# Shaping a minibinder for a small terminase subunit

The target is the small terminase subunit from Gammaproteobacteria.

Target sequence: MQGLRPGKKTLVERTAHEQILHRLRLAQARLKGIQSKAAKAVAKKELLPEFEGWIEGTLDSDNGRPDEVITTLMVWAVDCGDLPLALRIGEYVVRHNLSLPDNFGRDAADGTHGRNL

Starting binder: ESENEQLYKIAEALFEKIIERLEEEGGENPEKLEKVKKYLEELKKGKVSPEVFFKEALYIFPD

Here is the predicted structure of the unmutated complex.
């Protein structure tokens, strides 16, 4: 009998990441419809619990896979004022040298200047 | 190197957002705001690594 090999990805693992990314996209679409920055922060605070399992699982596994979801949630934690959470995620992101999403900071009307900075 | 530059970009971008958040609070914690700005400058000068930077930053927000 042969056991499962380490490092081999399963379809279930890829599907879980794709599912949480889809949930992130839906949440981002809802946020785009909110114009007030204060109201967006409240909405992000209400949305963060939906991602709690992903956050804790990601930090506990410490595997450093590329992950737009975790880096976006880092920013949402700042916007909600949960700075200890933002710094926990930030340490993970830096420890694994994760790429930031291309739209990092885009919601702050930084579209044209983001290319030059 | 290129990897080191990316790590600094991550730390800088996050702390710039933290500064924006603190400034929006209207100076509620001016001491914290000054500490955050000082730490960001040290990071930009390369005097502290991004990883150490995040660990020390947690002391700015103890509760």
């Amino acid at each position: 009998m042969q056991g499962l090999r380490p490092g081999k990805k399963t379809l279930v693992e890829r599907t879980a990441h794709e599912q949480i990314l889809h949930r992130l996209r839906l949440a981002q679409a809802r946020l785009k419809g909110i114009q007030s920055k204060a109201a967006k922060a409240v909405a992000k605070k209400e949305l963060l619990p939906e991602f709690e399992g992903w956050i804790e699982g990601t930090l506990d596994s410490d595997n450093g896979r590329p992950d737009e979801v975790i880096t976006t949630l880092m920013v949402w934690a700042v916007d909600c004022g949960d700075l200890p959470l933002a710094l926990r995620i930030g340490e993970y992101v830096v420890r694994h040298n994760l790429s930031l999403p291309d739209n990092f900071g885009r919601d702050a009307a930084d579209g044209t200047h983001g290319r030059n900075l | 190197e290129s990897e080191n530059e990316q790590l600094y970009k991550i730390a800088e971008a996050l702390f710039e957002k933290i500064i924006e958040r603190l400034e929006e609070e209207g100076g509620e914690n001016p001491e914290k705001l000054e500490k955050v700005k000082k730490y960001l400058e040290e990071l930009k000068k390369g005097k502290v690594s991004p990883e150490v930077f995040f660990k020390e930053a947690l002391y700015i927000f103890p509760d």

All structures and outcomes here are computed predictions, not measurements.

## The contact faces of helices 1 and 3

Q: Is predicted binding enhanced by changing the binder's Gln6 to Lys, Arg21 to Trp, Ala57 to Leu and Phe61 to Gln?

A: No, greatly diminished, and no reliable pose emerges. In the starting design, our first reference, Phe61 rests against the target's Leu83 and Leu87. Polar glutamine may suit those leucines poorly, but four simultaneous substitutions obscure the cause.

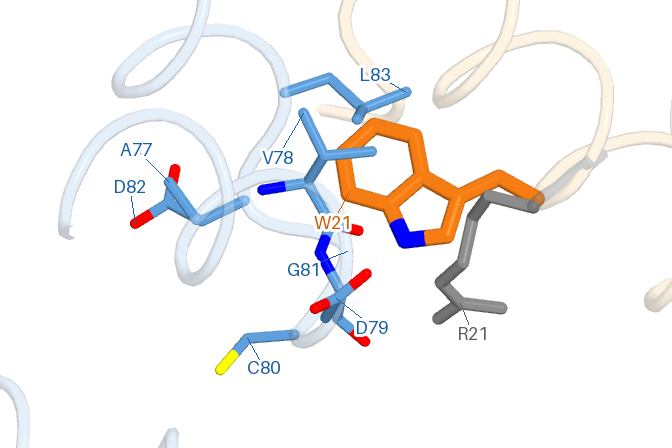
Arg21 to Trp near the target's Val78 and Asp79, overlaid on the earlier pose, with the old side chain gray, the new orange and target residues blue. Here and below, any dashes link polar atoms that lie close in one sampled model; the text counts only contacts that most of the models share.

Q: Is modelled binding lower or higher after Gln6 to Tyr, Ile18 to Leu, Phe54 to Arg and Lys55 to Asn?

A: Much lower, with no dependable placement. Phe54, in helix 3, covers the target's Leu87, Gly90, Glu91 and Val94, a mostly nonpolar surface where arginine may be costly.

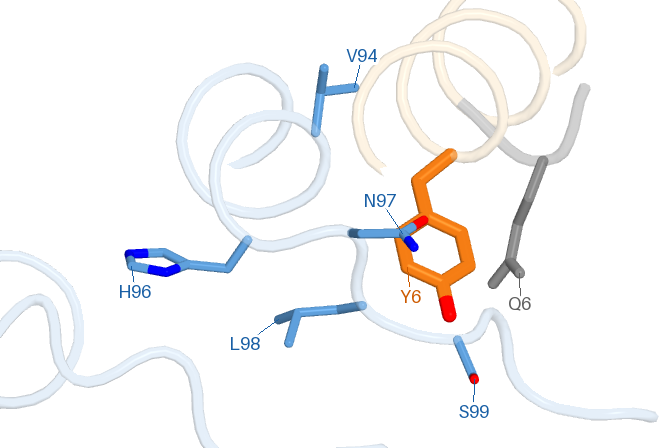
Gln6 to Tyr near the target's Asn97 and Leu98, overlaid on the earlier pose.

Q: Would you expect tighter or looser binding from Ile10 to Glu, Leu14 to Ala, Lys17 to Arg and Leu58 to Val?

A: Far looser, the prediction says, and the pose is uncertain. Ile10 meets the target's Val93, Val94 and Leu100, while Leu14 meets its Met74 and Val78. Charging one and shrinking the other plausibly undermines helix 1's hydrophobic face.

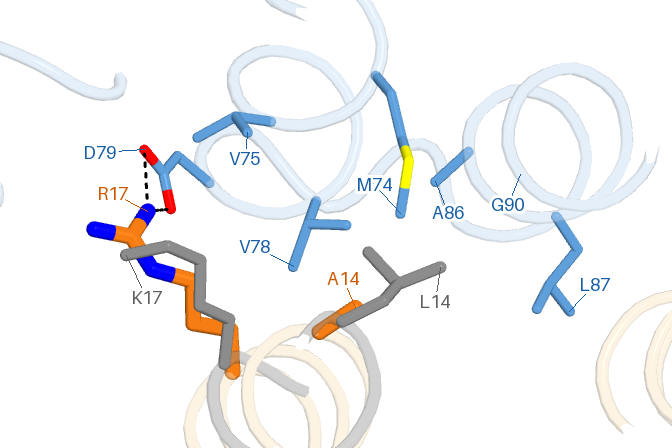
Lys17 to Arg and Leu14 to Ala, with the target's Met74, Val75 and Val78.

## The ends of helix 1 and their neighbours

Q: How would you classify the predicted effect of Leu7 to Asn on binding?

A: Increased, so this becomes the reference. Leucine simply leans on the target's Val94 and Asn97. Asparagine keeps the Val94 contact and hydrogen-bonds to both that residue's backbone and Asn97, suggesting that this edge rewards a small polar side chain.

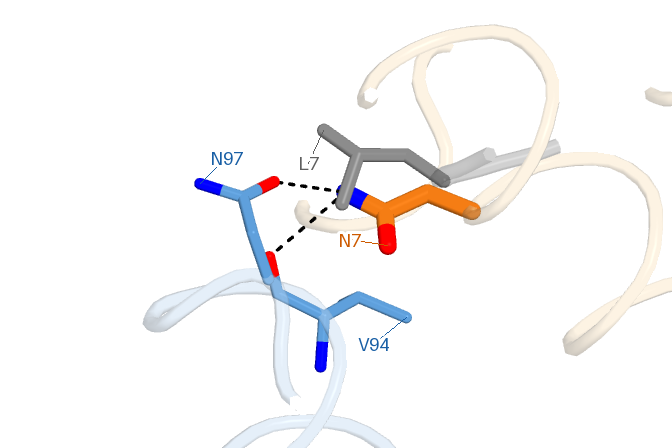
Leu7 to Asn beside the target's Val94 and Asn97.

Q: What's the computed binding verdict on Glu1 to Met, Arg21 to His, Glu51 to Ser and Ala57 to Ser?

A: Favorable, and all four carry forward. Arg21 hydrogen-bonds to the target's Asp79 backbone; histidine reaches its Val78 backbone instead and adds contact with Leu83, perhaps a snugger fit. Ser51 loses packing on the target's Val94 and Arg95, Ser57 stays on Leu87, and Met1 finds no lasting partner. The credit cannot be divided.

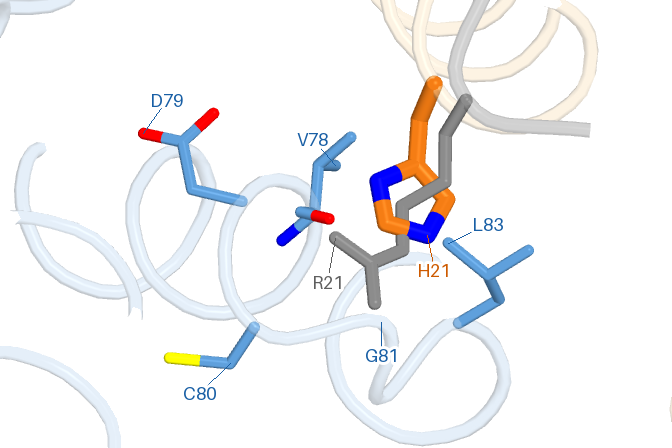
Arg21 to His, with the target's Val78, Asp79, Gly81 and Leu83.

Q: Do Phe15 to Glu, Lys17 to Arg, His21 to Ser and Phe54 to Tyr enhance predicted binding?

A: No, it falls sharply, leaving no trustworthy pose. Glutamate replaces a ring that sits on the target's Leu87, and serine may be too short to reproduce His21's contacts.

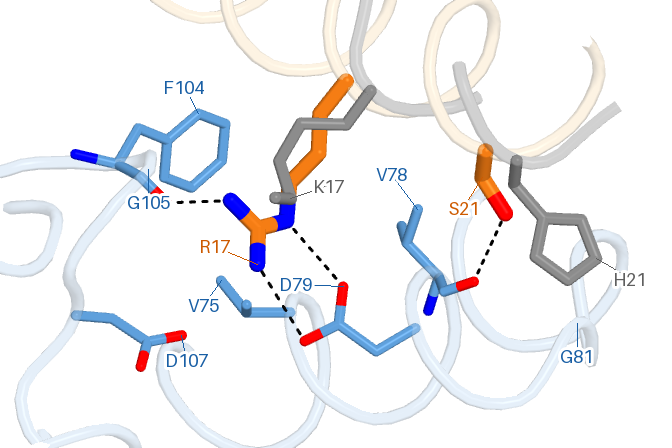
Lys17 to Arg and His21 to Ser near the target's Val75, Val78 and Asp79.

## The surface from Leu87 to Leu100 on the target

Q: Is computed binding lower or higher after Lys9 to Ala, Ile10 to Gln, Ser51 to Glu and Phe54 to Leu?

A: Lower. Gln10 gives up isoleucine's hydrophobic packing for a hydrogen bond to the target's Leu98 backbone, and Leu54 no longer reaches its Leu87. The binder's Gln6 and Asn7 also lose their hydrogen bonds. One new bond apparently cannot repay those losses.

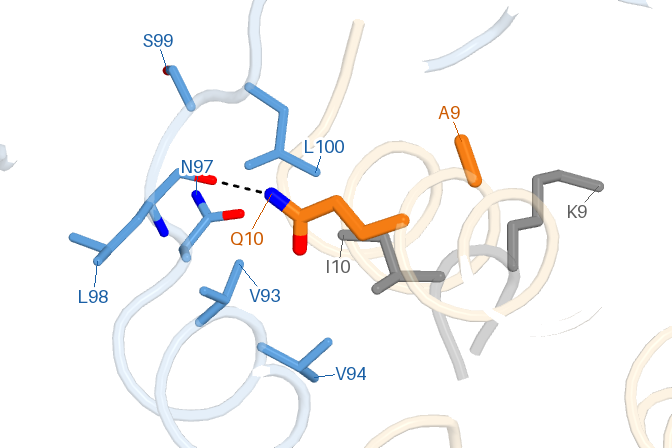
Ile10 to Gln and Lys9 to Ala, with the target's Val93, Leu98 and Leu100.

Q: Do Ala13 to Gln, Leu14 to Tyr, Lys55 to Arg and Leu58 to Phe make the modelled binding tighter or looser?

A: Much looser, without a credible pose. Every substitution enlarges a contacting side chain. Leu14 already touches the target's Met74, Val78 and Phe104, and Leu58 its Pro84, Leu87 and Arg88, so crowding is a reasonable guess.

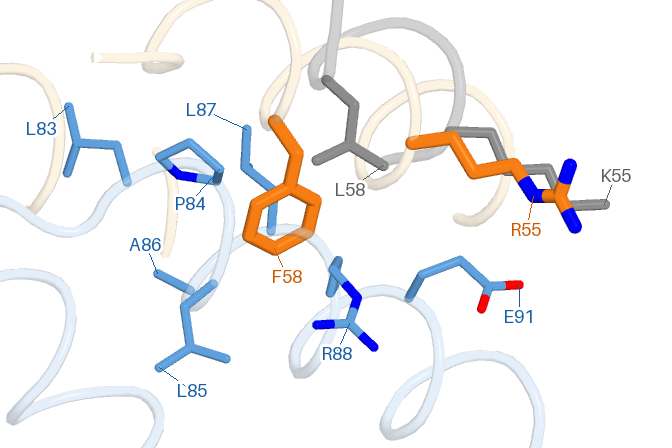
Leu58 to Phe and Lys55 to Arg near the target's Leu87, Arg88 and Glu91, overlaid on the earlier pose.

Q: With Ile10 to Tyr alone, is predicted binding increased, decreased or unchanged?

A: Decreased. Tyrosine keeps isoleucine's partners, adds the target's Met74, Gly90 and Phe104, and hydrogen-bonds to the Gly90 backbone. However, the binder's Gln6 and Asn7 lose their bonds to the target backbone, and its Pro50 leaves Val94. In this setting, the ring may unsettle its neighbours.

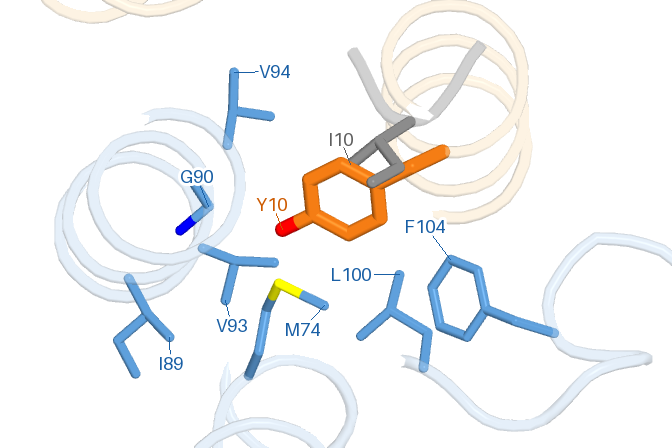
Ile10 to Tyr among the target's Met74, Gly90, Val93 and Phe104.

Q: What's the predicted verdict on Ile18 to His, Phe54 to Trp, Ser57 to Thr and Asp63 to Tyr?

A: Strongly unfavorable, with no convincing placement. Histidine brings polarity to Ile18's seat on the target's Val78 and Leu83, and tryptophan may overfill Phe54's site, though neither is tested alone.

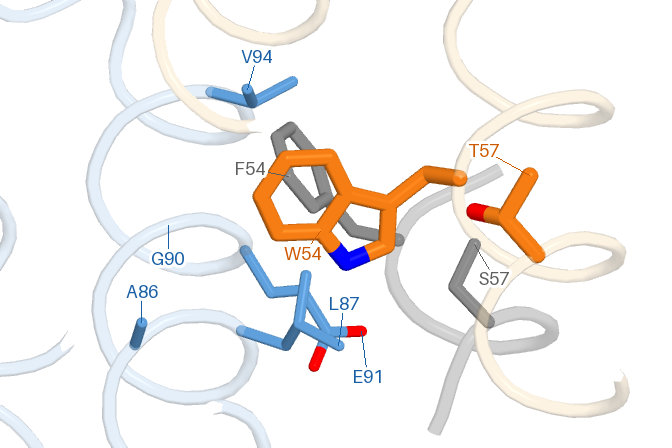
Phe54 to Trp and Ser57 to Thr, with the target's Leu87, Gly90 and Val94.

Q: Is modelled binding enhanced by Phe54 to Arg alone?

A: No, greatly diminished. Arginine retains contact with the target's Glu91 but abandons Leu87, Gly90 and Val94, and helix 1's contacts rearrange too. An opposite charge nearby seems a poor exchange for covering this hydrophobic patch.

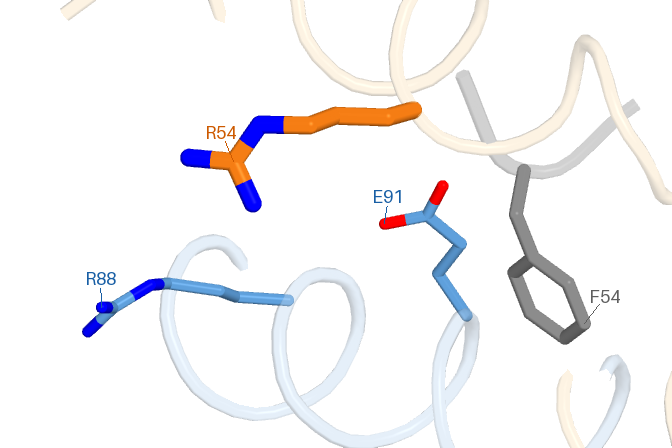
Phe54 to Arg near the target's Arg88 and Glu91, with the old binder overlaid on the new pose.

## Charged margins and the central patch

Q: Is predicted binding lower or higher after Glu3 to Ala, Lys17 to Glu, Phe54 to Tyr and Leu58 to Met?

A: Far lower. Ala3 and Tyr54 keep their predecessors' partners. Glu17 forms a salt bridge with the target's Arg115 but lies near its Asp79, where repulsion may offset the gain. Met58 loses the target's Pro84, and the binder's Phe15 slips off Leu87.

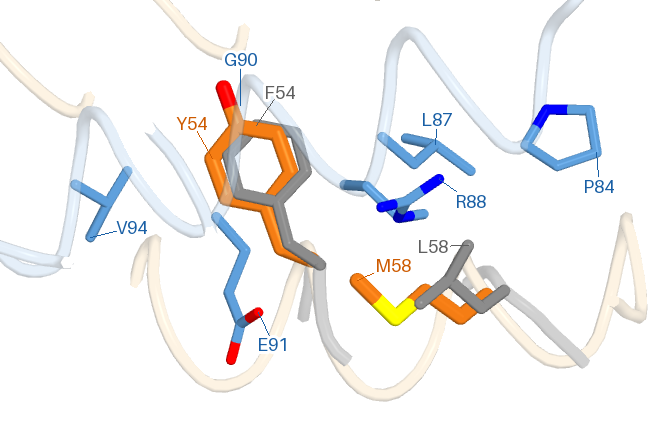
Phe54 to Tyr and Leu58 to Met, with the target's Pro84, Leu87 and Val94.

Q: Would you expect Glu25 to Gln to tighten or loosen binding?

A: Neither; it is predicted to bind about as well, and the reference stands. Neither side chain at this helix 1 position holds a steady contact with the target.

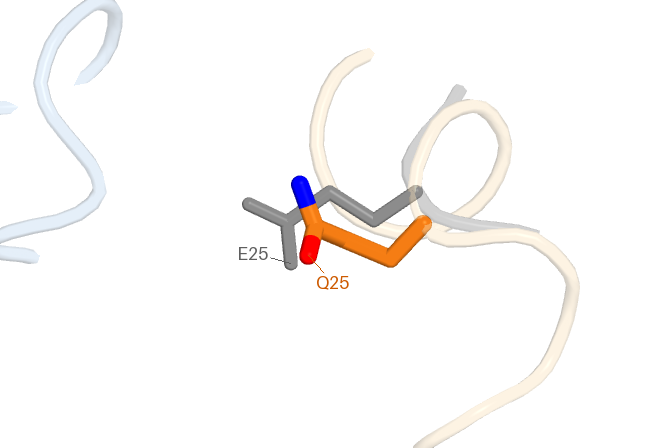
Glu25 to Gln, with no target residue near enough to draw.

Q: How would you classify the computed effect of Gln6 to Arg, Ile10 to Tyr, Ala13 to Asp and Phe54 to Leu?

A: Increased binding, and all four enter the reference. Arg6 keeps glutamine's hydrogen bond to the target's Leu98 backbone and adds one to the Asn97 backbone. Tyr10 extends its packing to the target's Met74 and Gly90. Asp13 loses the target's Phe104, Leu54 retains only Glu91 and Val94, and the binder's Asn7 loses its backbone bond.

Tyr10 alone fares worse, so context matters. Perhaps the smaller Leu54 makes room for the ring while Arg6 secures the edge, but no variant separates these effects.

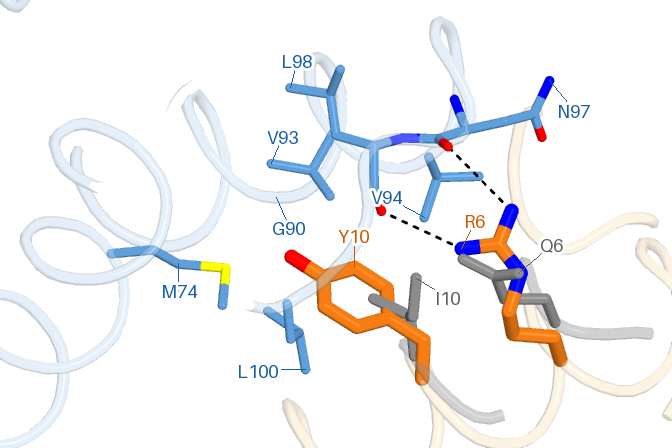
Ile10 to Tyr and Gln6 to Arg, with the target's Met74, Gly90, Asn97 and Leu98.

Q: What's the modelled verdict on Glu20 to Tyr, Ser51 to Trp, Leu54 to Arg and Asp63 to Tyr?

A: Very unfavorable, with the pose unresolved. Tyr20 cannot form Glu20's salt bridge with the target's Arg115, and arginine again faces the hydrophobic patch. Both probably contribute.

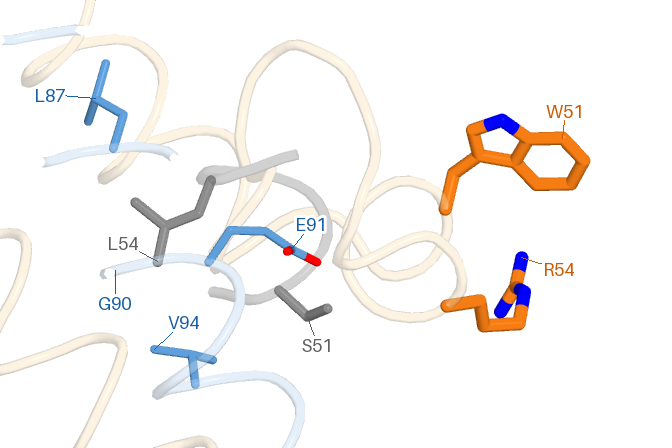
Leu54 to Arg and Ser51 to Trp near the target's Glu91 and Val94, overlaid on the earlier pose.

Q: Do Arg6 to Thr, Leu14 to Phe, Lys17 to Glu and Leu54 to Phe enhance predicted binding?

A: No, it drops steeply. Phe54 regains the target's Leu87 and Gly90, while Phe14 trades Met74 for Val78, Ala86, Leu87 and Phe104. But Thr6 loses arginine's hydrogen bonds, Glu17 approaches the target's Asp79, and the binder's Glu24 loses its salt bridge with Lys37. The added packing apparently cannot compensate.

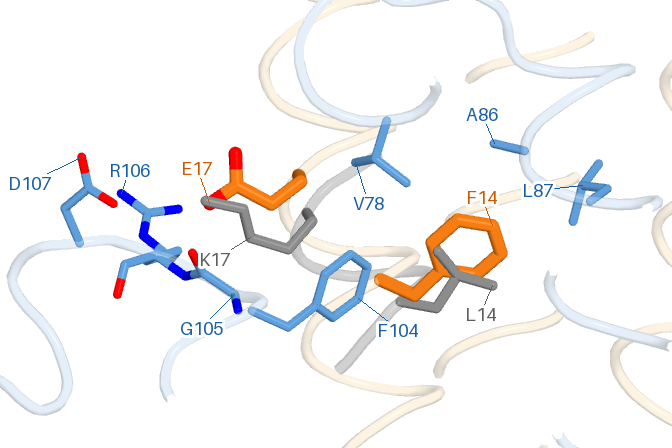
Leu14 to Phe and Lys17 to Glu, with the target's Val78, Leu87 and Phe104.

## What the target asks of a binder

The best design comes from the step combining Arg6, Tyr10, Asp13 and Leu54. It retains Asn7, Met1, His21, Ser51 and Ser57, has a confidently modelled interface, and is predicted to bind far better than the start.

Final binder: MSENERNYKYAEDLFEKIIEHLEEEGGENPEKLEKVKKYLEELKKGKVSPSVFLKESLYIFPD

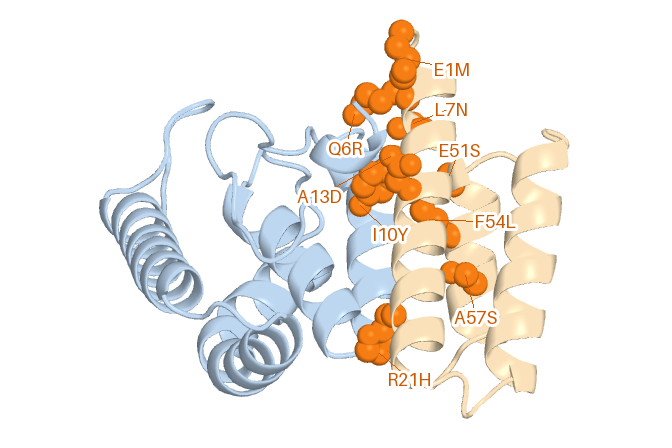
The final complex, target pale blue and binder pale orange, with side chains changed from the start as orange spheres.

The predictions favor a largely hydrophobic centre. The binder's Tyr10, Leu14 and Ile18 cover the target's Met74, Val78, Leu83 and Val93, while its Phe15, Leu58 and Phe61 gather around Leu87. Binder position 54 suits phenylalanine alongside Ile10, or leucine in the combination containing Tyr10.

At the edges, they favor hydrogen bonding from the binder's Glu3, Arg6 and Asn7 to the target's Asn97–Leu98 loop, and from His21 to the Val78 backbone. The binder's Glu20 and Glu24 supply salt bridges to the target's Arg115 and Lys37.

They argue most directly against arginine at binder position 54. Judging from grouped substitutions, they also discourage glutamate at 17, strongly polar residues at 10, 15 or 18, and rings at 14 or 58. Added packing is best avoided when it costs the hydrogen bonds at the edge.